# Mutating an antibody Fv against a bacterial XRE family regulator

The target was an XRE family transcriptional regulator from bacteria: MSEAPSPVKAARGRAGLRQADLAAAVGVSRQTVVSMERGDYAPSVHLAIRIARALDSSVEELFPLPEEQ

The starting antibody Fv, numbered sequentially along each chain, was: VH: QVQLLESGGKLVKPGGSLRLSCAASGFTFSKFRMIWIRQAPGKGLEWISYISRSDILIIYADSLMGRFTISRDNAKNSLYLQMNSLRTEDTAVYYCAREMEGTGSIRIPIFGLEHWGQGTLVTVSS VL: DIVMTQSPLSLPVTPGEPASISCRSSQSLLYLDEYNLLEWYLQKPGQSPQLLIYLASIRASGVPDRFSGSGSGTDFTLKISRVEAEDAGVYYCMQSLLMPHTFGGGTKVEIK

Backbone model:
């Protein structure tokens, strides 16, 4: 439980994608994907939508509100 | 009955262009990622391109060197492969394929290519 | 890219006898310490490929139980316990861990 990857990282890993592949698909740097997967970066609404579409997921699944503890 | 039917393969000269189509039926096309695979005469299988459900994520094999473009039209249940700057080594039967239906778990990766079309032959020759 | 190496290249088999095909990957295919992301396909003469095995060891729907897959990490084996005439064709392994997915070079199984 405590070692589960972030939802974005889990979705990327399930798709068989390198961080660079996701970055290229949504128009950001690889470092932005790294930061996002660590929870250090909250994407803009439009970027979040593009990531969700690239990973065949939803914004709510990938970027849940922090208040949902 | 899941069916995939490729079309558009024909004889073209080197340097030419060709667009292949794959018509899908018997399943909800928009819910599946789609793949192109090719097989040169007397040779093995080569995975060449992938497209996500929403067409945002696209991956090509490096061997294509940017000459091919995969696309889909979910409203028409159709997958496409635009091939440009064709070379004799692109001569192959081209298959479209669909992955197995997932288990519902976001953690379990299922990528087996359960359904294949019959293939369409592209011949690149002078 | 992950390189997949199959052996043997050709495998003549007498009907009723066992057959074994090897597939080796250039890196581990083990995902989450649990799933080996390797598939086996059969292409019978004149036909499109058909899925036989996924997750290294699970038979696809409709595949006879004489086919079994095993192995983990980098070394995988497809076994046919008693080869039948209809099993003739080319067998391919494929890794599905990382895109682009890659096939092995194929093993041609010939009857007699």
């Amino acid at each position: 439980m405590s070692e589960a990857p972030s939802p974005v990282k889990a979705a990327r890993g399930r798709a068989g994608l390198r961080q660079a592949d996701l970055a290229a698909a949504v128009g950001v740097s690889r470092q932005t994907v790294v930061s996002m997967e660590r929870g250090d970066y909250a994407p803009s609404v439009h970027l979040a939508i593009r990531i969700a579409r690239a990973l065949d997921s939803s914004v709510e699944e990938l970027f849940p509100l922090p208040e949902e503890q | 009955q899941v069916q995939l039917l490729e079309s558009g393969g024909k004889l073209v000269k080197p340097g030419g262009s060709l667009r292949l189509s794959c018509a899908a039926s018997g399943f909800t096309f928009s819910k599946f990622r789609m793949i192109w695979i090719r097989q040169a005469p007397g040779k093995g299988l080569e995975w060449i391109s992938y497209i996500s459900r929403s067409d945002i994520l696209i991956i090509y094999a490096d061997s294509l060197m940017g000459r091919f473009t995969i696309s889909r039209d979910n409203a028409k249940n159709s997958l496409y492969l635009q091939m440009n700057s064709l070379r004799t080594e692109d001569t192959a039967v081209y298959y479209c394929a669909r992955e197995m239906e997932g288990t519902g778990s976001i953690r379990i990766p299922i990528f087996g290519l359960e359904h294949w079309g019959q293939g369409t032959l592209v011949t690149v020759s002078s | 890219d992950i390189v997949m190496t199959q052996s043997p290249l050709s495998l003549p088999v007498t009907p009723g006898e066992p057959a074994s095909i090897s597939c080796r990957s250039s890196q581990s295919l083990l995902y989450l310490d649990e799933y080996n992301l390797l598939e086996w396909y059969l292409q019978k003469p004149g036909q499109s490929p058909q899925l036989l095995i996924y997750l290294a060891s699970i038979r696809a729907s409709g595949v006879p139980d004489r086919f079994s897959g095993s192995g983990s990490g980098t070394d995988f084996t497809l076994k046919i316990s008693r080869v039948e005439a209809e099993d003739a064709g080319v067998y391919y392994c494929m890794q599905s861990l990382l895109m682009p997915h890659t096939f092995g070079g194929g093993t041609k199984v010939e009857i007699k």

All structures and effects described here were computed, and none was measured by experiment.

## Light-chain E34R + M99F

Light-chain E34, in CDR-L1, had no lasting target contact, while the backbone of M99, in CDR-L3, hydrogen-bonded to target G16 and R18. Basically, the pair pushed predicted binding downward. The candidate could not be placed reliably on the target, so neither the charge reversal nor the new ring could be singled out. The starting sequence remained the working design.

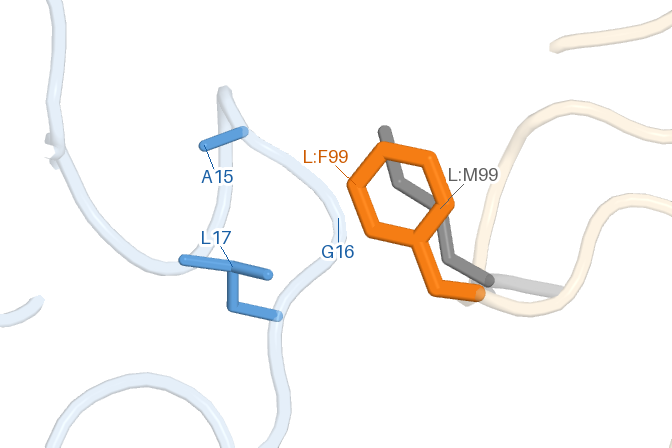
Light-chain M99F near target A15, G16 and L17, with the old side chain gray, the new one orange and the target's residues blue. In every panel, a dashed line is a polar contact in that particular model; the text follows the consensus of the predictions, so the two can differ.

## Heavy-chain S54Y

Heavy-chain S54, in CDR-H2, lay against target R53 and hydrogen-bonded to its backbone. For S54Y, predicted binding to the target was steady. Tyrosine kept the packing but lost the hydrogen bond, and heavy-chain I106 gained contact with target P7. These changes may have offset each other. The mutation was not kept.

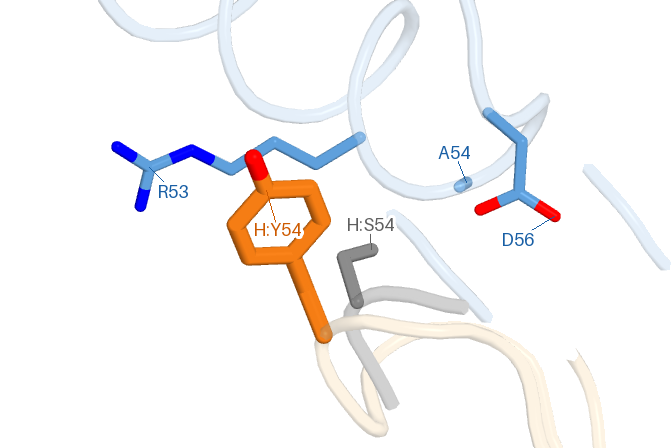
Heavy-chain S54Y beside target R53, A54 and D56.

## Heavy-chain R33L + S54Y and light-chain M99Y

Heavy-chain R33, in CDR-H1, grazed target A15 and D56. Heavy-chain S54 bonded to target R53, and light-chain M99 to target G16 and R18. Introduced together, these mutations gave a predicted affinity that was compromised, and they were dropped. No dependable binding pose emerged. Since S54Y had been tolerated alone, suspicion fell on the lost positive charge at 33 or the ring at 99.

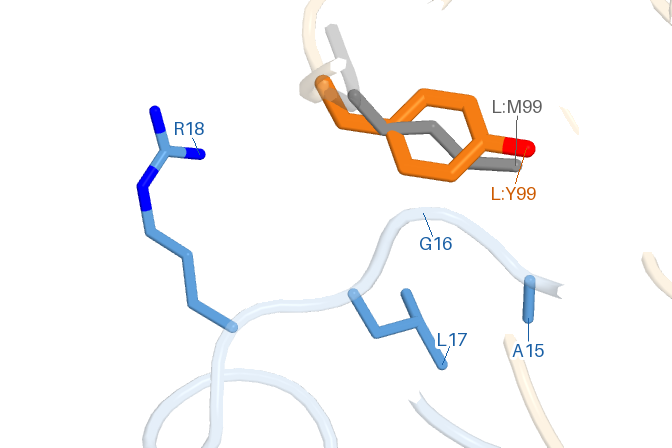
Light-chain M99Y, overlaid on the working design's pose, with target A15, G16, L17 and R18.

## Heavy-chain P109D

Heavy-chain P109, in CDR-H3, only brushed target R14. Basically, P109D pushed predicted binding upward. The aspartate packed against R14 and formed a salt bridge with it. Proline has no charge to offer an arginine, so placing a carboxylate there probably turned a marginal contact into a useful one. P109D entered the working design.

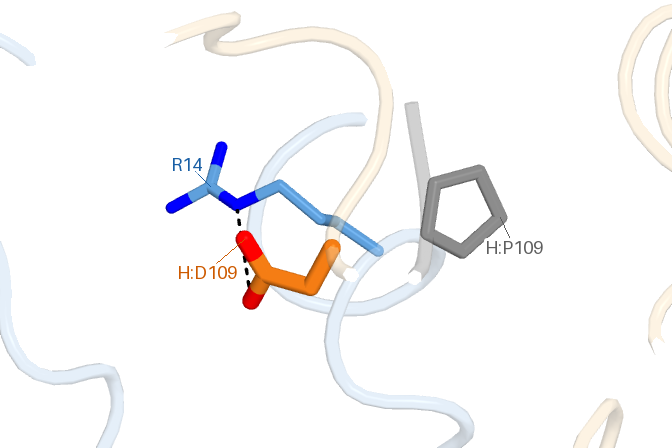
Heavy-chain P109D next to target R14.

## Light-chain L97R

Light-chain L97, in CDR-L3, made only glancing contact with target G16. For L97R, predicted binding was higher. The arginine itself just skimmed target G13 and G16, but neighboring light-chain L98 now packed on G16. The benefit may therefore have been indirect, through a better seating of the loop. L97R was carried forward.

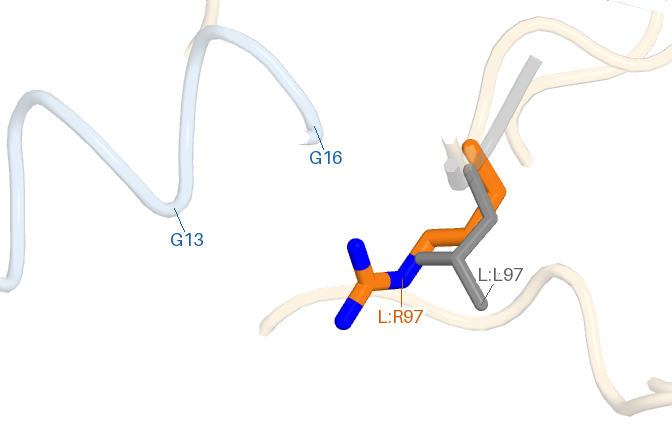
Light-chain L97R near target G13 and G16.

## Heavy-chain F111Y

Heavy-chain F111, in CDR-H3, rested on target A15. Introduced into the binder, F111Y gave a predicted affinity that was compromised. Tyrosine packed on target R14 and A15 and hydrogen-bonded to their backbone, while light-chain L98 lost its contact with target G16. Added hydrogen bonds need not bring a net gain, because burying a hydroxyl also costs its bonds to water. Phenylalanine was retained.

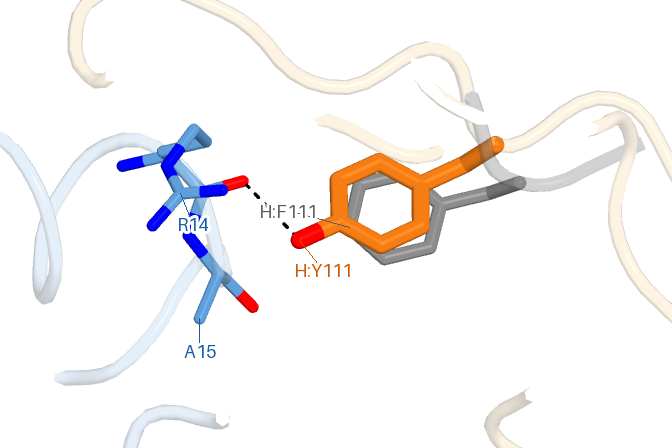
Heavy-chain F111Y with target R14 and A15.

## Heavy-chain R53G + I59V and light-chain Y31S

Heavy-chain R53 held target D56 through a salt bridge, hydrogen bonds and packing, and heavy-chain I59 lay on target L17 and D21. Light-chain Y31, in CDR-L1, covered target G13 and R14 and bonded to the R14 backbone. Basically, the combination pushed predicted binding far downward, leaving no trustworthy pose. Every mutation shortened a contacting side chain, which likely removed support across the site, although their shares could not be separated. None was kept.

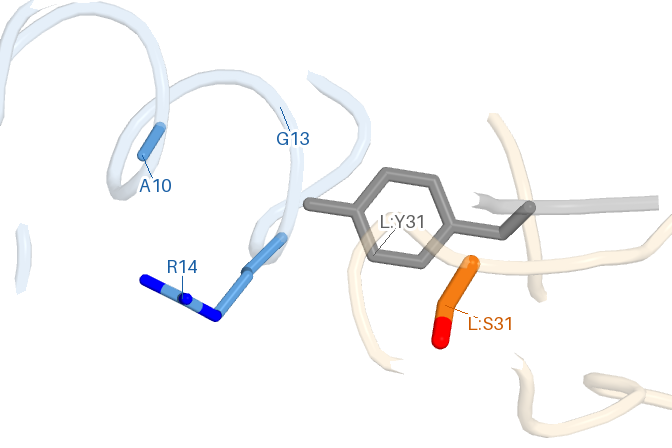
Light-chain Y31S near target A10, G13 and R14.

## Heavy-chain S52K

Heavy-chain S52, in CDR-H2, sat just within reach of target R53, A54 and D56. For S52K, predicted binding was much lower, and the complex could not be modelled with confidence. Lysine might seem a natural partner for D56, but it was probably too long for a position so close to the target backbone. The working design was unchanged.

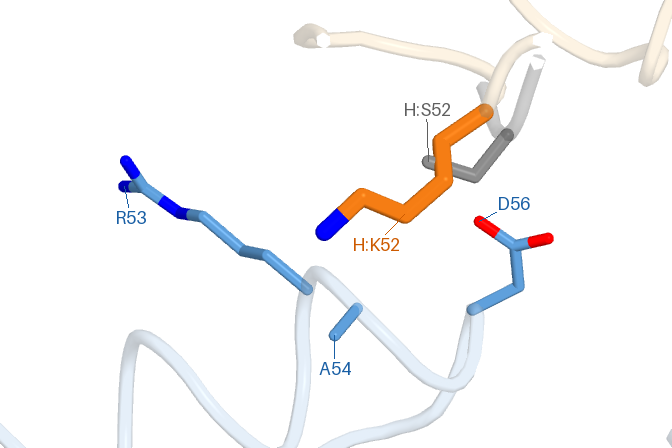
Heavy-chain S52K, overlaid on the working design's pose, with target R53, A54 and D56.

## Light-chain L37Y + I58K

Neither light-chain L37, in CDR-L1, nor I58, in CDR-L2, touched the target consistently. Introduced into the binder, the pair gave a predicted affinity that was conserved. The new residues also stayed clear of the target, which likely explained their lack of effect. Elsewhere, light-chain R97 gained a hydrogen bond to the target G13 backbone, and light-chain M99 lost its bond to target R18. Neither mutation was adopted.

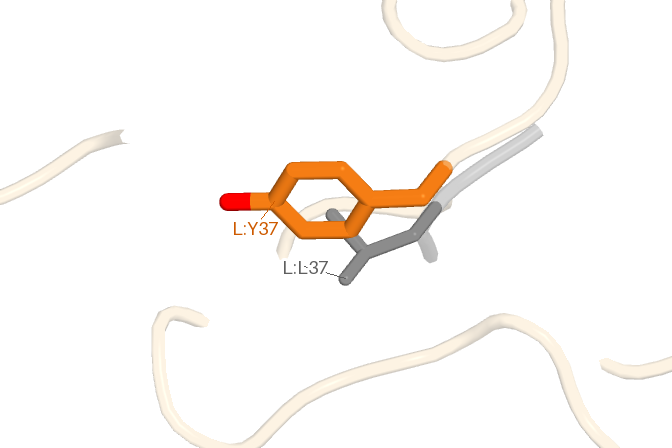
Light-chain L37Y, with no target residue close enough to be drawn.

## Heavy-chain F111Y and light-chain L37Y

Heavy-chain F111 packed on target A15, whereas light-chain L37 lay away from the target. Basically, this pair left predicted binding about where it was. Y111 hydrogen-bonded to the target R14 backbone, and light-chain R97 again gained its bond to target G13 as light-chain M99 lost target R18. The contacts did not explain why tyrosine was tolerated here after faring worse alone. The pair was set aside.

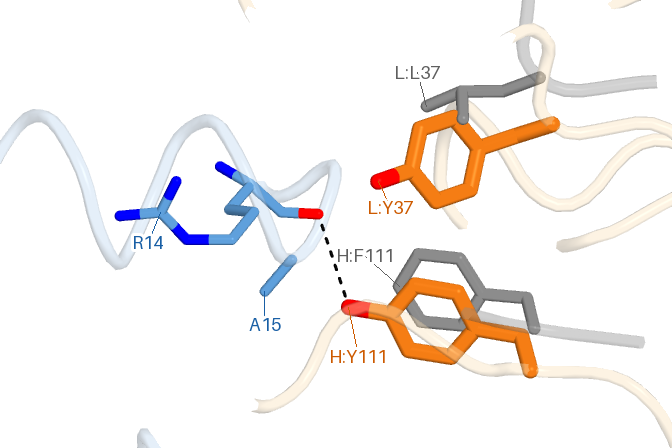
Heavy-chain F111Y and light-chain L37Y, shown with target R14 and A15.

## Heavy-chain S52N and light-chain Y31R

Heavy-chain S52 lightly touched target R53, A54 and D56, while light-chain Y31 packed on target G13 and R14 and bonded to the R14 backbone. For this pair, predicted binding was higher, and both joined the working design. N52 hydrogen-bonded to the backbone of R53 and A54, and both bonded to and packed on D56. R31 shifted its hydrogen bond to the G13 backbone and packed there.

A compact amide can donate and accept hydrogen bonds, which plausibly suited the spot where the target helix gave way to a loop. This candidate alone could not apportion the credit.

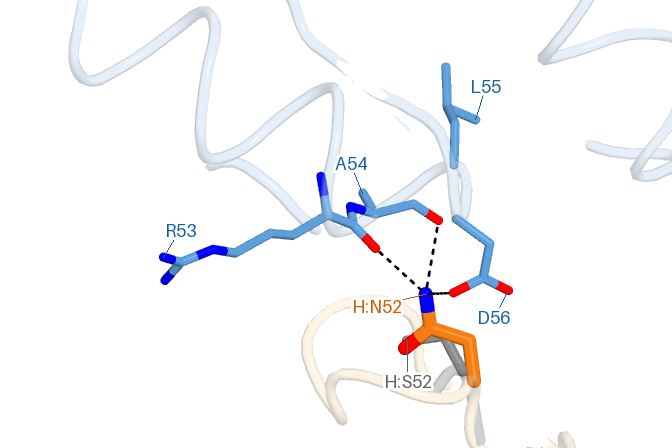
Heavy-chain S52N beside target R53, A54, L55 and D56.

## Light-chain M99F

Light-chain M99 now packed on target L17, besides bonding through its backbone to target G16 and R18. Introduced alone, M99F gave a predicted affinity that was severely compromised, and it was rejected. Phenylalanine kept the L17 and R18 contacts but lost the backbone-to-backbone bond with G16. Heavy-chain I59 came off target L17 and D21, and light-chain R31 stopped packing on target G13, although heavy-chain D109 gained a backbone bond to target R14.

The rigid ring probably wedged the surfaces apart, consistent with the earlier candidates that carried an aromatic residue here.

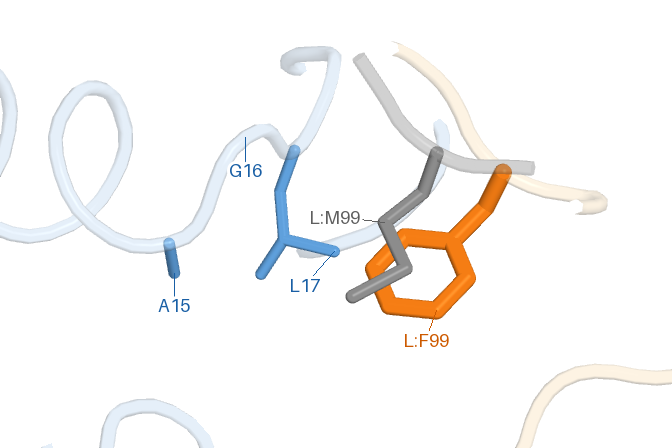
Light-chain M99F against target A15, G16 and L17.

## Heavy-chain F111M

Heavy-chain F111 still lay on target A15. Basically, F111M left predicted binding level. Methionine took over the A15 contact, while light-chain M99 lost its packing on target L17. Covering a small alanine apparently did not require an aromatic ring. With nothing gained, F111 stayed.

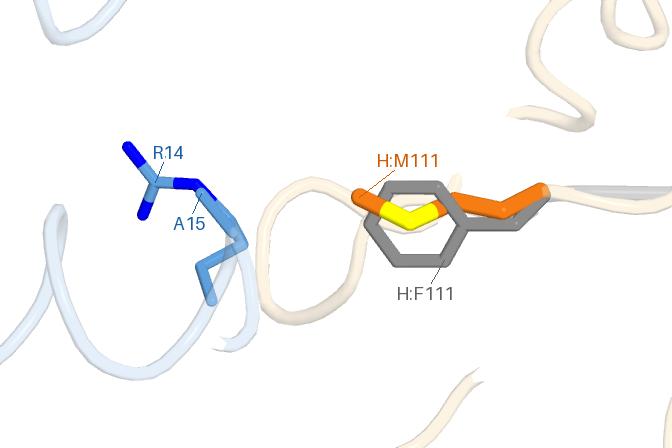
Heavy-chain F111M near target R14 and A15.

## Heavy-chain R33K + I56P + I108Q

Heavy-chain R33 grazed target D56, I56 in CDR-H2 packed on target R53 and A54, and I108 in CDR-H3 brushed target R14. For this combination, predicted binding was much lower, so it was discarded. K33 formed a salt bridge with D56, but P56 only skimmed target A25, and Q108 made no lasting contact. Heavy-chain N52 lost its hold on D56 and the target R53 backbone.

Extra light-chain contacts with target G13 and R14 did not compensate. Proline may have distorted CDR-H2, though it was not tested alone.

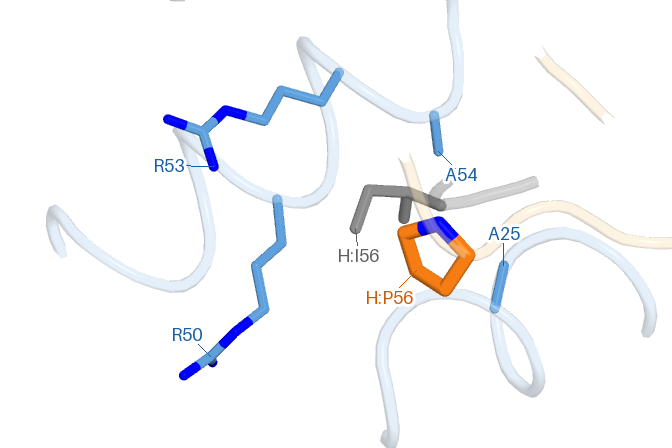
Heavy-chain I56P with target A25, R50, R53 and A54.

## Heavy-chain L57M and light-chain R31L + M99E

Heavy-chain L57, in CDR-H2, packed on target L17 and A54. Light-chain R31 engaged target G13, and light-chain M99 contacted target G16, L17 and R18. Introduced together, the mutations gave a predicted affinity that was improved, and all entered the working design.

M57 kept leucine's contacts and also reached target D21, L22 and A25, while heavy-chain I56 gained A25. Flexible methionine may have better filled this largely nonpolar patch between helices. L31 packed on target R14, and light-chain R97 bonded to the G13 backbone. E99 lost R18 but preserved the G16 bond and L17 packing, suggesting that an unbranched, flexible chain fitted where a ring had not. Heavy-chain D109 and F111 lost their packing on target R14 and A15, respectively. No single mutation could be credited.

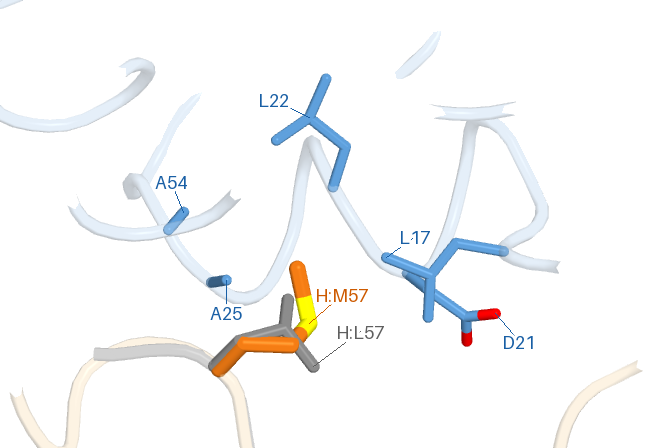
Heavy-chain L57M among target L17, D21, L22, A25 and A54.

## Heavy-chain N52R + S54Q and light-chain L31W

Heavy-chain N52 bonded to target R53, A54 and D56, heavy-chain S54 bonded to the target R53 backbone, and light-chain L31 lay on target R14. Basically, these mutations pushed predicted binding sharply downward, and no reliable pose was found. Each added bulk. Arginine at 52 may have crowded the site as lysine seemed to, but the other mutations could also have contributed. None was retained.

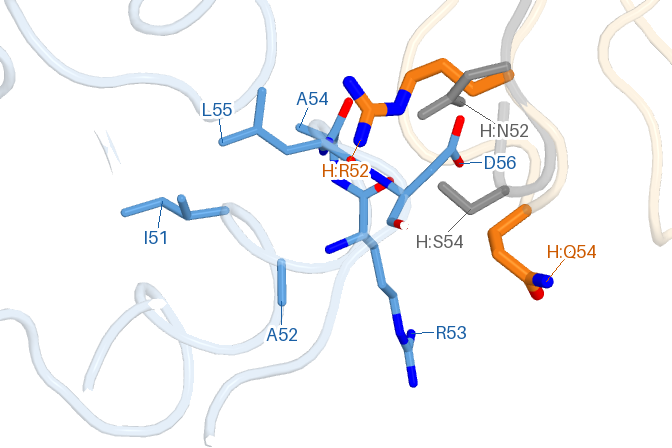
Heavy-chain N52R + S54Q, overlaid on the working design's pose, with target I51, A52, R53, A54, L55 and D56.

## Heavy-chain N52S

Heavy-chain N52 hydrogen-bonded to target D56 and the backbone of target R53 and A54. For the reversion N52S, predicted binding was much lower, with no credible pose, so asparagine stayed. Serine was probably too short to maintain this network. Because the starting antibody had docked with serine, the dependence on asparagine seemed to reflect the mutations accumulated since.

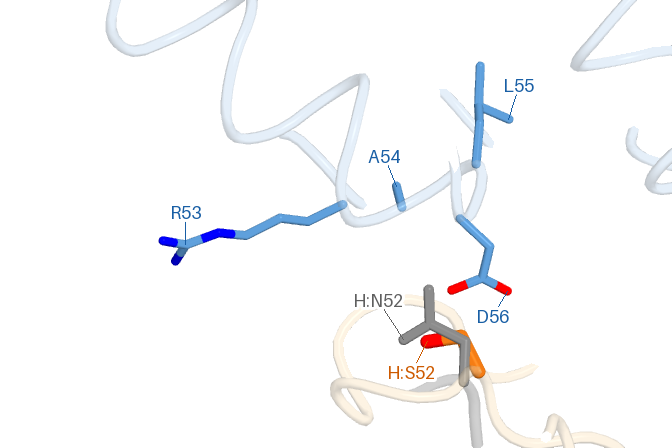
Heavy-chain N52S beside target R53, A54, L55 and D56.

## The best design and what the target wants

The best design carried heavy-chain S52N + L57M + P109D and light-chain Y31L + L97R + M99E. Its interface was modelled with confidence, and its predicted binding was far better than at the start.

Its sequence was: VH: QVQLLESGGKLVKPGGSLRLSCAASGFTFSKFRMIWIRQAPGKGLEWISYINRSDIMIIYADSLMGRFTISRDNAKNSLYLQMNSLRTEDTAVYYCAREMEGTGSIRIDIFGLEHWGQGTLVTVSS VL: DIVMTQSPLSLPVTPGEPASISCRSSQSLLLLDEYNLLEWYLQKPGQSPQLLIYLASIRASGVPDRFSGSGSGTDFTLKISRVEAEDAGVYYCMQSRLEPHTFGGGTKVEIK

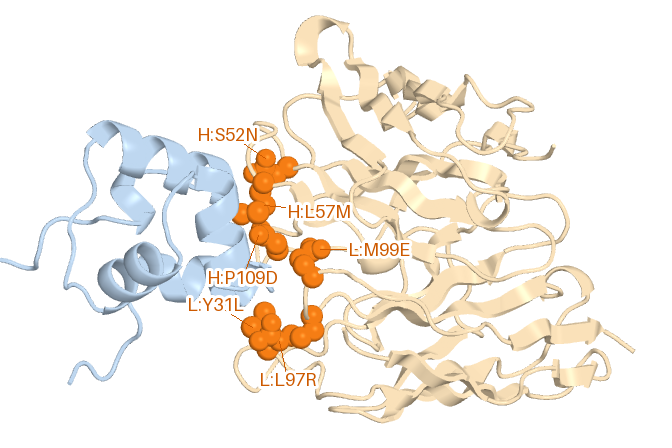
The whole final complex, with the target pale blue, the binder pale orange and side chains that differ from the start shown as orange spheres.

The predictions favored an interface built on CDR-H2. Heavy-chain 52 called for asparagine, a compact hydrogen-bonding partner for target D56 and the nearby backbone, supported by heavy-chain R53 and S54. Nonpolar heavy-chain I56, M57 and I59 covered the patch around target L17, L22, A25 and A54.

Along target G13 to L17, the predictions favored arginine at light-chain 97, leucines at light-chain 31 and 98, and a flexible residue at light-chain 99 that preserved the backbone bond to G16. Aspartate at heavy-chain 109 helped when introduced opposite target R14, although it was not among the final design's main contacts.

The predictions argued against long basic residues or a return to serine at heavy-chain 52, and against aromatic rings at light-chain 99. Less conclusively, they disfavored proline at heavy-chain 56 and shortening several contacting side chains at once.